# Tuning an antibody against Tail protein X

The target is bacterial Tail protein X: MTQAYLEHITKPGERWDLIAYRYYGNAKLLHHILKANPNMLCNPDRPVPLILEPGITLRIPVLEQAQIEAVRLPPWKQGAT

The starting antibody Fv, with heavy and light chains each numbered sequentially: VH: QVQLVQSGAEVKKPGSSVKVSCKASGGTDIIYYISWVRQAPGQGLEWMGWILVFLDMTNYAQKFQGRVIITADESSNTAYMELNSLKSEDTAVYYCAKHSVLNKDYYSPGSYEIREIWGQGTMVTVSS VL: DIVLTQTPLSLPVSLGDQASISCRSSQSLLDSDGNNWLHWYLQKPGQSPKLLIYKASNRQSGVPDRFSGSGSGTDFTLKISRVEAEDLGVYFCSQSLNDNSKTFGAGTKLELK

Backbone model:
């Protein structure tokens, strides 16, 4: 069984964290997208920029609904069950 | 404004280990790398490895594979390099370097610059 | 490993001279996107190295324009148009063509006659 992916083609001025917000509702989930596009991680002499060039095709992993919703639990339900 | 401050000099015996720290201050980068490079007395520079801090993703030079461990604690902005099974030829100054991108123009990402800042170095002496 | 050979190993100069340092690579450093993954560093006496030039010809912010890099493939040159006292030290070329295989040249010492 393989990870399902969506395709995202960048537009001018897009950021990794804001793309994560668009797809997952949470900018802090950007690490999932970074790990899904390892060809962009390179090395320290070609560091990954936060702001992406336009026209880049990214793989956006489809996250389980529970992974996304657990982050959005109301305060009285965090850690309660 | 960004500074890297490394831990102090160390004297070690052969067969022991050393862990050098590298603390970044003044930086706000979300995505950055810390690399480690050493310089034996009177010698050139030797790359050891790097960590992409946000992902905790490491890469090591083959010479050091199995002896070096590079880690980072993002909450304290500190990276660490541990070198095990020390030998006298490991006597060197150990440097950390931070690598990131500075965007000059928010709407033109292709106009960004590479930014690279080095720590002051940590002398590690391995002797009987 | 990719070997970098610097010439000369020592370069005596007077202040105000032009200086030229060569770096030759055992393999082409030119990638398929047209980038040359060669960099130049200066290590002043008692200091850590500092990046001057990345990708053969791009100055890092704050580096004076009297420094220029040129070359492609296997042959690269760093030039200093008018040497100042603050330019003295050891210059290293470095390559990062592959992600886990960064190497450095042996260095060129720029020193007063």
């Amino acid at each position: 069984m393989t990870q399902a992916y969506l395709e995202h083609i960048t537009k001018p001025g897009e950021r990794w964290d804001l793309i994560a917000y668009r797809y997952y509702g949470n900018a802090k989930l950007l690490h999932h997208i970074l790990k899904a596009n390892p060809n962009m991680l390179c090395n320290p002499d070609r560091p990954v920029p936060l702001i992406l060039e336009p026209g880049i095709t990214l793989r956006i992993p489809v996250l389980e609904q529970a992974q996304i919703e657990a982050v959005r639990l109301p305060p009285w339900k965090q850690g309660a069950t | 404004q960004v500074q890297l401050v490394q831990s102090g000099a160390e004297v070690k015996k052969p067969g022991s280990s050393v862990k050098v720290s590298c603390k970044a201050s003044g930086g706000t980068d979300i995505i950055y790398y810390i690399s480690w490079v050493r310089q034996a007395p009177g010698q050139g520079l030797e790359w050891m490895g790097w960590i992409l801090v946000f992902l905790d993703m490491t890469n090591y030079a083959q010479k050091f594979q199995g002896r070096v461990i590079i880690t980072a604690d993002e909450s304290s902005n500190t990276a660490y390099m541990e070198l095990n099974s020390l030998k006298s030829e490991d006597t060197a100054v150990y440097y950390c370097a931070k690598h990131s991108v500075l965007n000059k123009d928010y709407y033109s990402p292709g106009s960004y610059e590479i930014r690279e800042i080095w720590g002051q170095g940590t002398m590690v002496t391995v002797s009987s | 490993d990719i070997v970098l050979t610097q010439t000369p190993l020592s370069l005596p100069v007077s202040l105000g001279d032009q200086a030229s340092i060569s770096c030759r690579s055992s393999q082409s450093l030119l990638d398929s996107d047209g980038n040359n993954w060669l960099h130049w560093y200066l290590q002043k006496p008692g200091q850590s190295p500092k990046l001057l030039i990345y990708k053969a010809s791009n100055r890092q912010s704050g580096v004076p324009d009297r420094f220029s890099g040129s070359g492609s493939g296997t042959d690269f040159t760093l030039k200093i148009s008018r040497v100042e006292a603050e330019d003295l030290g050891v210059y290293f070329c470095s390559q990062s063509l592959n992600d886990n295989s960064k190497t450095f040249g042996a260095g060129t010492k720029l020193e007063l006659k």

The structures and binding effects described here may be plausible, but all are computed rather than measured.

## 1. What do heavy Y33W and light N98S do?

Heavy Y33, in CDR-H1, hydrogen bonds to the backbone of target L41 and rests against target N43, P44 and P47. Light N98, in CDR-L3, only grazes target N43.

Predicted binding is weaker, so the starting design remains the running best. The variant cannot be placed reliably on the target. Tryptophan is bulkier than tyrosine and lacks its hydroxyl, which may matter, but the light substitution could also contribute.

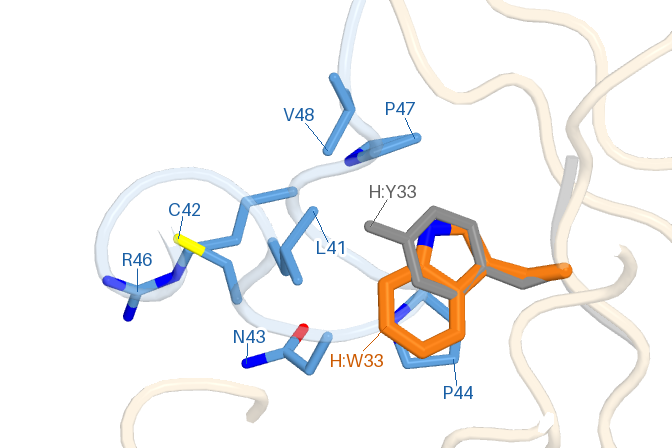
Heavy Y33W overlaid on the earlier pose near target L41, N43, P44 and P47, with the old side chain gray, the new one orange and target residues blue. Throughout, dashed lines are the polar contacts of just the one model drawn; a bond that most other predictions lack is treated as absent in the text.

## 2. How do heavy Y33S and heavy G110K fare?

Serine replaces the heavy Y33 ring beside target L41, N43, P44 and P47. Lysine replaces heavy G110, a CDR-H3 residue with no lasting target contact.

Predicted affinity falls sharply, and no dependable binding arrangement emerges. Serine is probably too short to cover the same surface, while losing glycine could restrict the shapes CDR-H3 can adopt.

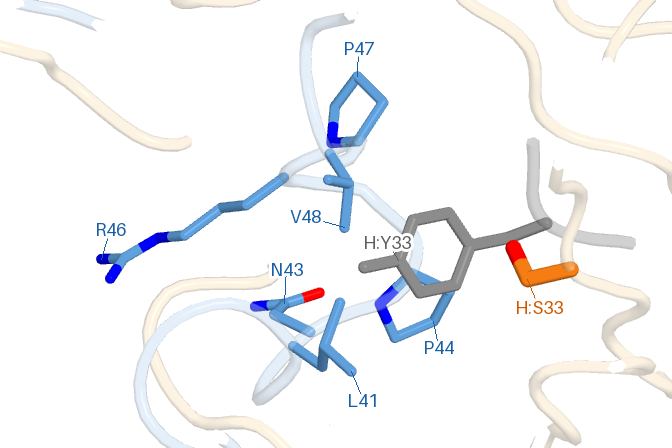
Heavy Y33S beside target L41, N43, P44 and P47.

## 3. What follows from heavy Y33I and heavy V101I?

Isoleucine replaces both heavy Y33, with its hydrogen bond to target L41, and heavy V101, which reaches from CDR-H3 to target P49.

The modelled interface deteriorates. The antibody shifts, leaving heavy I33 against only target P44 and separating heavy Y106 from target I51. Heavy I101 meets target P44 and V48 and forms a backbone hydrogen bond with the latter. Every replacement of heavy Y33 has accompanied a setback, which suggests that tyrosine suits this loop, although none was tested alone.

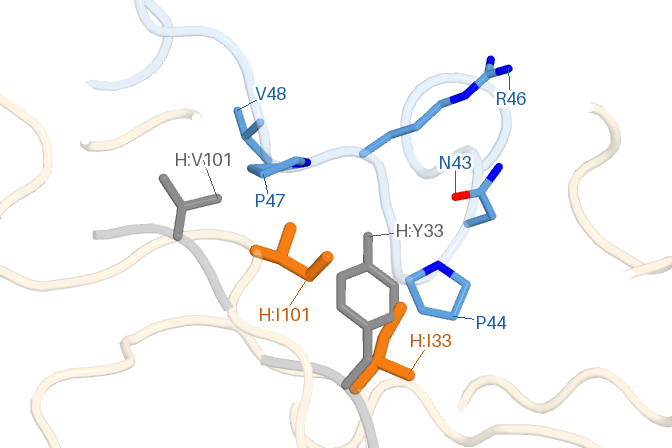
Heavy Y33I and V101I near target P44, P47 and V48, with the old antibody overlaid on the new pose.

## 4. What does heavy H99S change?

Heavy H99, at the base of CDR-H3, lies against target P44 and hydrogen bonds to its backbone.

With serine, predicted binding is stronger, and this variant becomes the running best. Heavy S99 still touches target P44, but the hydrogen bond is gone, as is the contact between heavy Y106 and target I51. These losses do not explain the gain; perhaps a smaller side chain lets the target loop settle more comfortably.

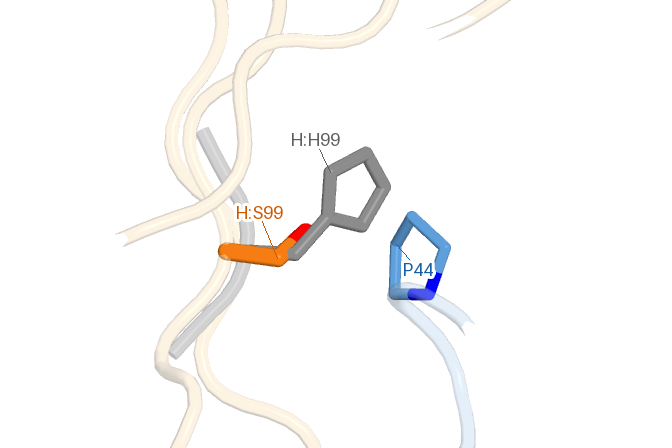
Heavy H99S beside target P44, with the old antibody overlaid on the new pose.

## 5. How do heavy I114Y and light K102R affect binding?

Both positions face target D45. Heavy I114, in CDR-H3, rests against it, while light K102, in CDR-L3, forms a salt bridge with it.

The pair is predicted to be severely damaging, and the antibody's placement becomes uncertain. Arginine preserves the positive charge, but both replacements are larger, so crowding around the aspartate is a plausible cause.

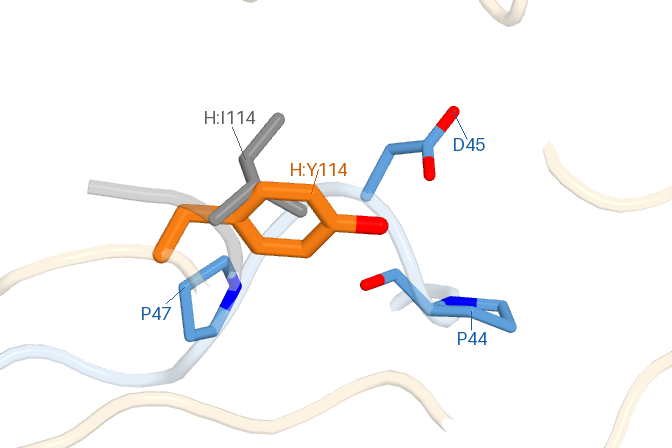
Heavy I114Y overlaid on the earlier pose near target P44, D45 and P47.

## 6. What happens with heavy I31V and heavy L55I?

These positions face a target helix. In the running best, heavy I31 in CDR-H1 touches target H31 and L34, and heavy L55 in CDR-H2 touches target K35.

Predicted affinity rises, and both substitutions join heavy H99S in the running best. Heavy V31 retains only target H31, while heavy I55 stays against target K35. Elsewhere, light S96 gains a backbone hydrogen bond to target N43, and light D99 settles against target C42 and N43. Modest hydrophobic reshaping may help seat the light chain, though neither substitution can be credited alone.

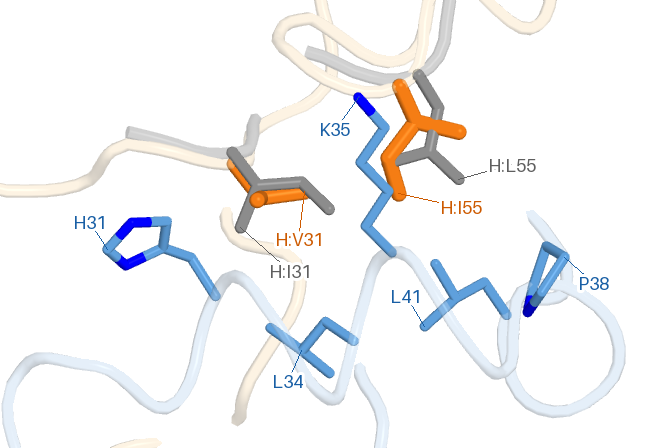
Heavy I31V and L55I beside target H31, L34 and K35.

## 7. What is the effect of heavy L102E?

Heavy L102, in CDR-H3, nestles among target W16, L30, L34 and V48.

Predicted binding is much weaker with glutamate, and the complex has no trustworthy arrangement. The likely reason is that this hydrophobic patch would strip water from the carboxylate without offering a compensating charge.

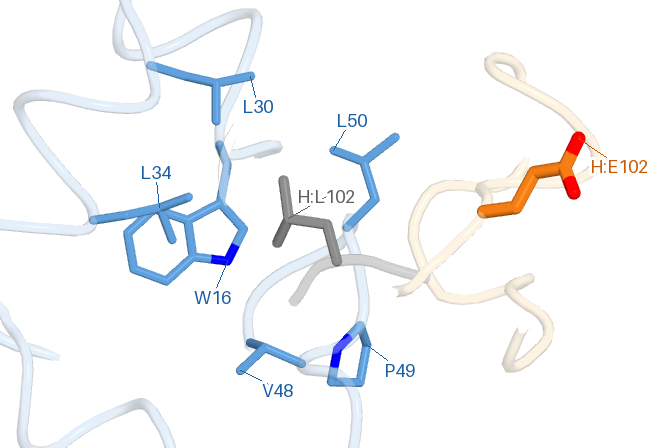
Heavy L102E overlaid on the earlier pose among target W16, L30, L34 and V48.

## 8. Where do heavy F54I and heavy Y112Q lead?

Heavy F54, in CDR-H2, lies against target H31 and K35. Heavy Y112, in CDR-H3, rests on target P47.

The modelled interface deteriorates markedly. Heavy I54 keeps only target H31, and heavy Q112 makes no consistent contact. Heavy V101 also loses target L34, although heavy Y106 regains target I51. Both aromatic rings probably supply broad packing surfaces, but this variant cannot separate their contributions.

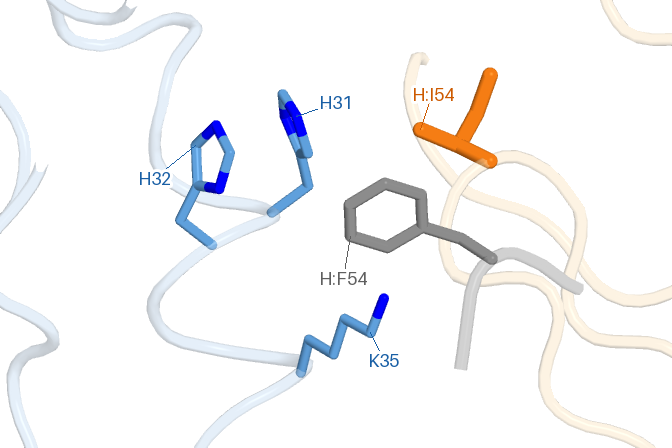
Heavy F54I beside target H31, H32 and K35.

## 9. How does heavy V101K fare?

In the running best, heavy V101 touches target L34 and shares a backbone hydrogen bond with target V48.

Predicted affinity falls steeply, leaving no reliable picture of the new contacts. Lysine could in principle make the same backbone bond, so the trouble probably lies in fitting a long, charged side chain against a nonpolar surface.

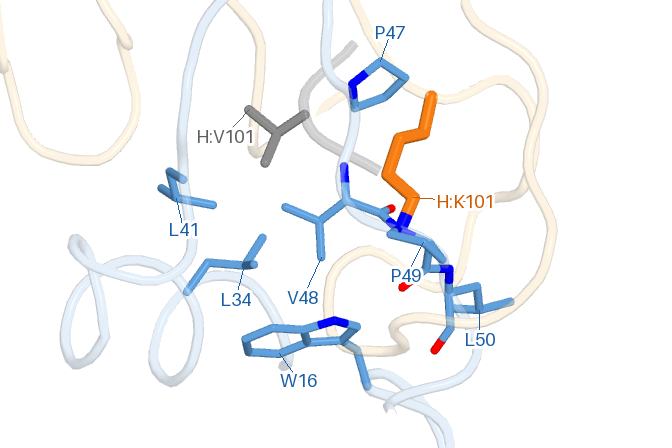
Heavy V101K overlaid on the earlier pose near target W16, L34 and V48.

## 10. What does heavy Y107R do?

Heavy Y107 belongs to CDR-H3 but has no persistent contact with the target.

Arginine is predicted to be tolerated, with essentially no change, and is not carried forward. It makes no steady contact either, which probably explains why a new charge matters so little here.

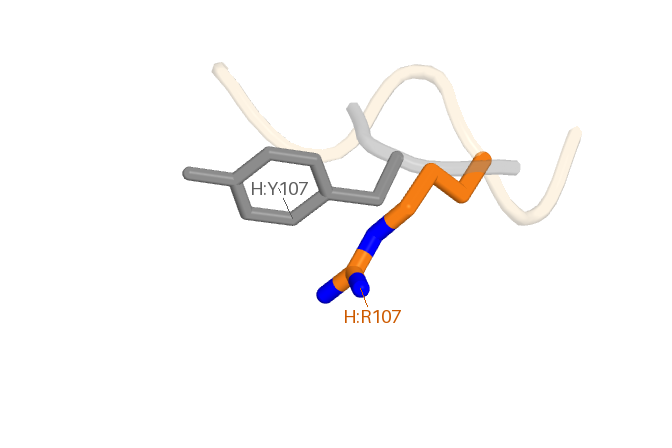
Heavy Y107R, with no target residue close enough to be drawn.

## 11. What comes of heavy M57K with heavy L102E?

Heavy M57, in CDR-H2, just brushes target P38, while heavy L102 sits against target W16, L30, L34 and V48.

The combination is predicted to be highly damaging, and its binding geometry is unresolved. Heavy L102E already causes a large setback alone, so charge in the hydrophobic patch is probably explanation enough. Little can be learned about heavy M57K.

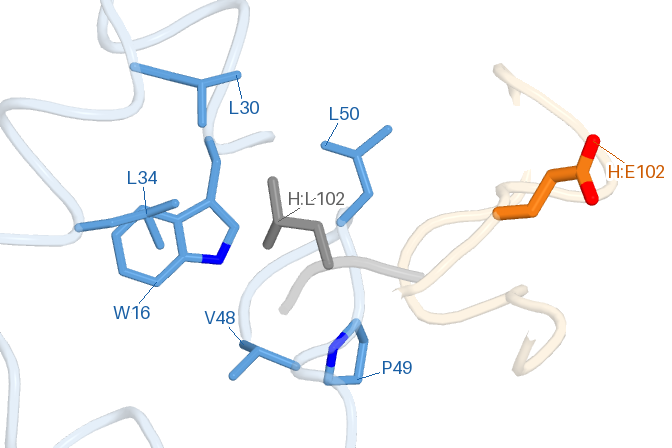
Heavy L102E superimposed on the earlier pose beside target W16, L30, L34 and V48.

## 12. What happens with heavy F54V?

This time heavy F54, the ring against target H31 and K35, changes alone.

Predicted binding is far weaker. Heavy V54 only skims target K35, and light S96 loses its backbone hydrogen bond to target N43. Like isoleucine earlier, valine is hydrophobic but seems to lack the reach and flat face needed to span both helix residues.

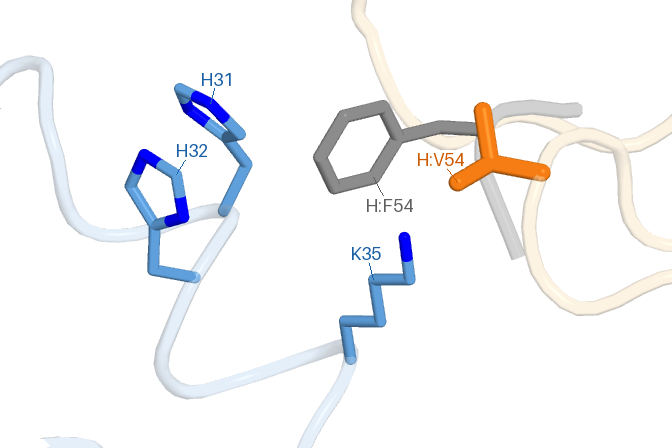
Heavy F54V beside target H31, H32 and K35.

## 13. How do heavy S35N and light D31N play out?

Heavy S35, in CDR-H1, has a glancing contact with target P44, as does light D31, in CDR-L1, with target R46.

Predicted affinity falls. Heavy N35 sits more fully against target P44, while light N31 still grazes target R46. Heavy Y33 regains its packing and hydrogen bond with target L41, and heavy W50 meets target C42. However, heavy L102 loses target V48, and light D99 no longer packs against target N43. Those losses, or removing a negative charge near the arginine, may outweigh the gains.

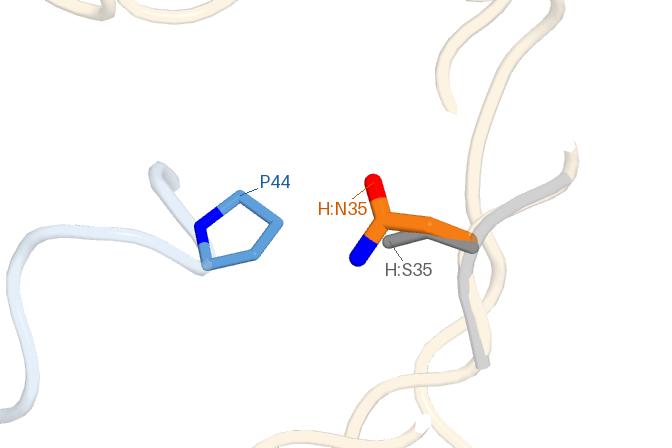
Heavy S35N beside target P44.

## 14. What do heavy L102E and heavy I114F do together?

Heavy L102 occupies the patch formed by target W16, L30, L34 and V48, and heavy I114 adjoins target D45.

Predicted binding is again much weaker, with no well-defined placement. The glutamate probably accounts for this, so the effect of the aromatic ring at heavy position 114 remains unclear.

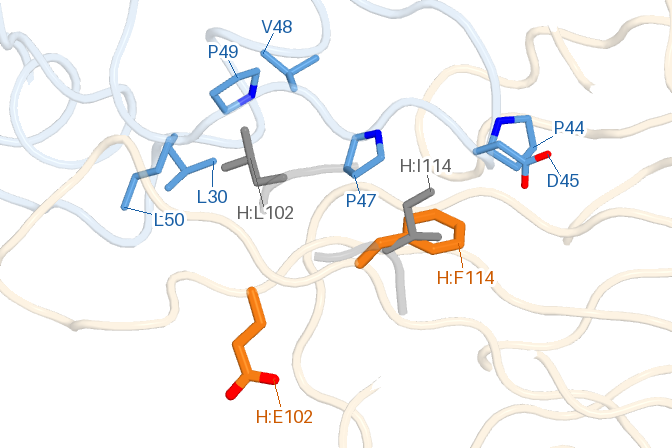
Heavy L102E and I114F overlaid on the earlier pose near target L30, D45 and V48.

## 15. What does heavy L102Y change?

Tyrosine offers an uncharged alternative to heavy L102 against target W16, L30, L34 and V48.

The modelled interface deteriorates greatly. Heavy Y102 keeps target L30, L34 and V48 but misses target W16. Heavy N103 loses target P47, while heavy W50 gains target N43. Together with the glutamate result, this suggests that the patch selects for leucine's compact shape as well as its nonpolar character.

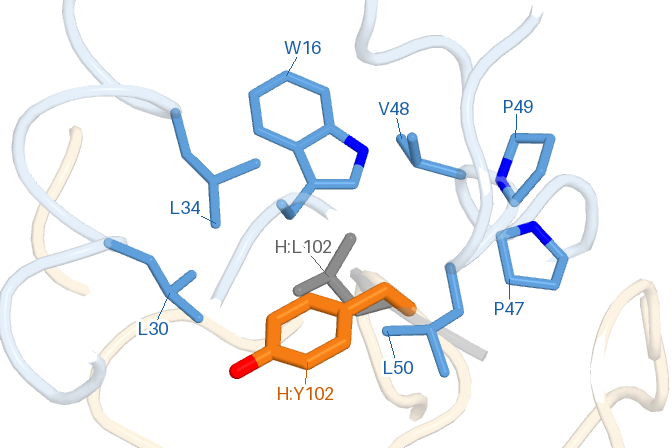
Heavy L102Y among target W16, L30, L34 and V48.

## The best design and what the target wants

The best design carries heavy I31V, L55I and H99S, and its predicted binding is far stronger than the starting antibody's.

Its sequence is: VH: QVQLVQSGAEVKKPGSSVKVSCKASGGTDIVYYISWVRQAPGQGLEWMGWILVFIDMTNYAQKFQGRVIITADESSNTAYMELNSLKSEDTAVYYCAKSSVLNKDYYSPGSYEIREIWGQGTMVTVSS VL: DIVLTQTPLSLPVSLGDQASISCRSSQSLLDSDGNNWLHWYLQKPGQSPKLLIYKASNRQSGVPDRFSGSGSGTDFTLKISRVEAEDLGVYFCSQSLNDNSKTFGAGTKLELK

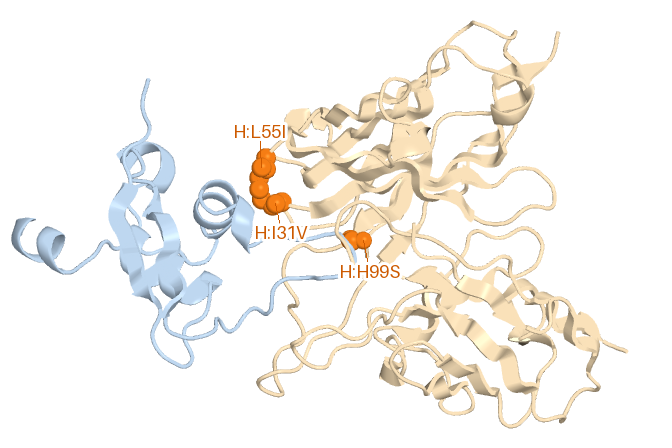
The final complex, with the target pale blue, the antibody pale orange and the side chains of heavy I31V, L55I and H99S as orange spheres.

On the target's hydrophobic patch, the predictions favor compact nonpolar side chains at heavy V101 and L102, supported by backbone hydrogen bonds from heavy V101 and N103 to target V48. Along target H31 and K35, they favor an aromatic heavy F54 accompanied by the heavy V31 and I55 pair.

Around target P44, the predictions favor a small serine at heavy 99 and, less certainly, tyrosine at heavy 33. Target D45 is met by heavy I114, a hydrogen bond from light S96 and a salt bridge from light K102.

The predictions argue against charge at heavy 101 or 102, tyrosine at heavy 102, smaller aliphatic residues at heavy 54, and enlarging heavy 114 and light 102 together.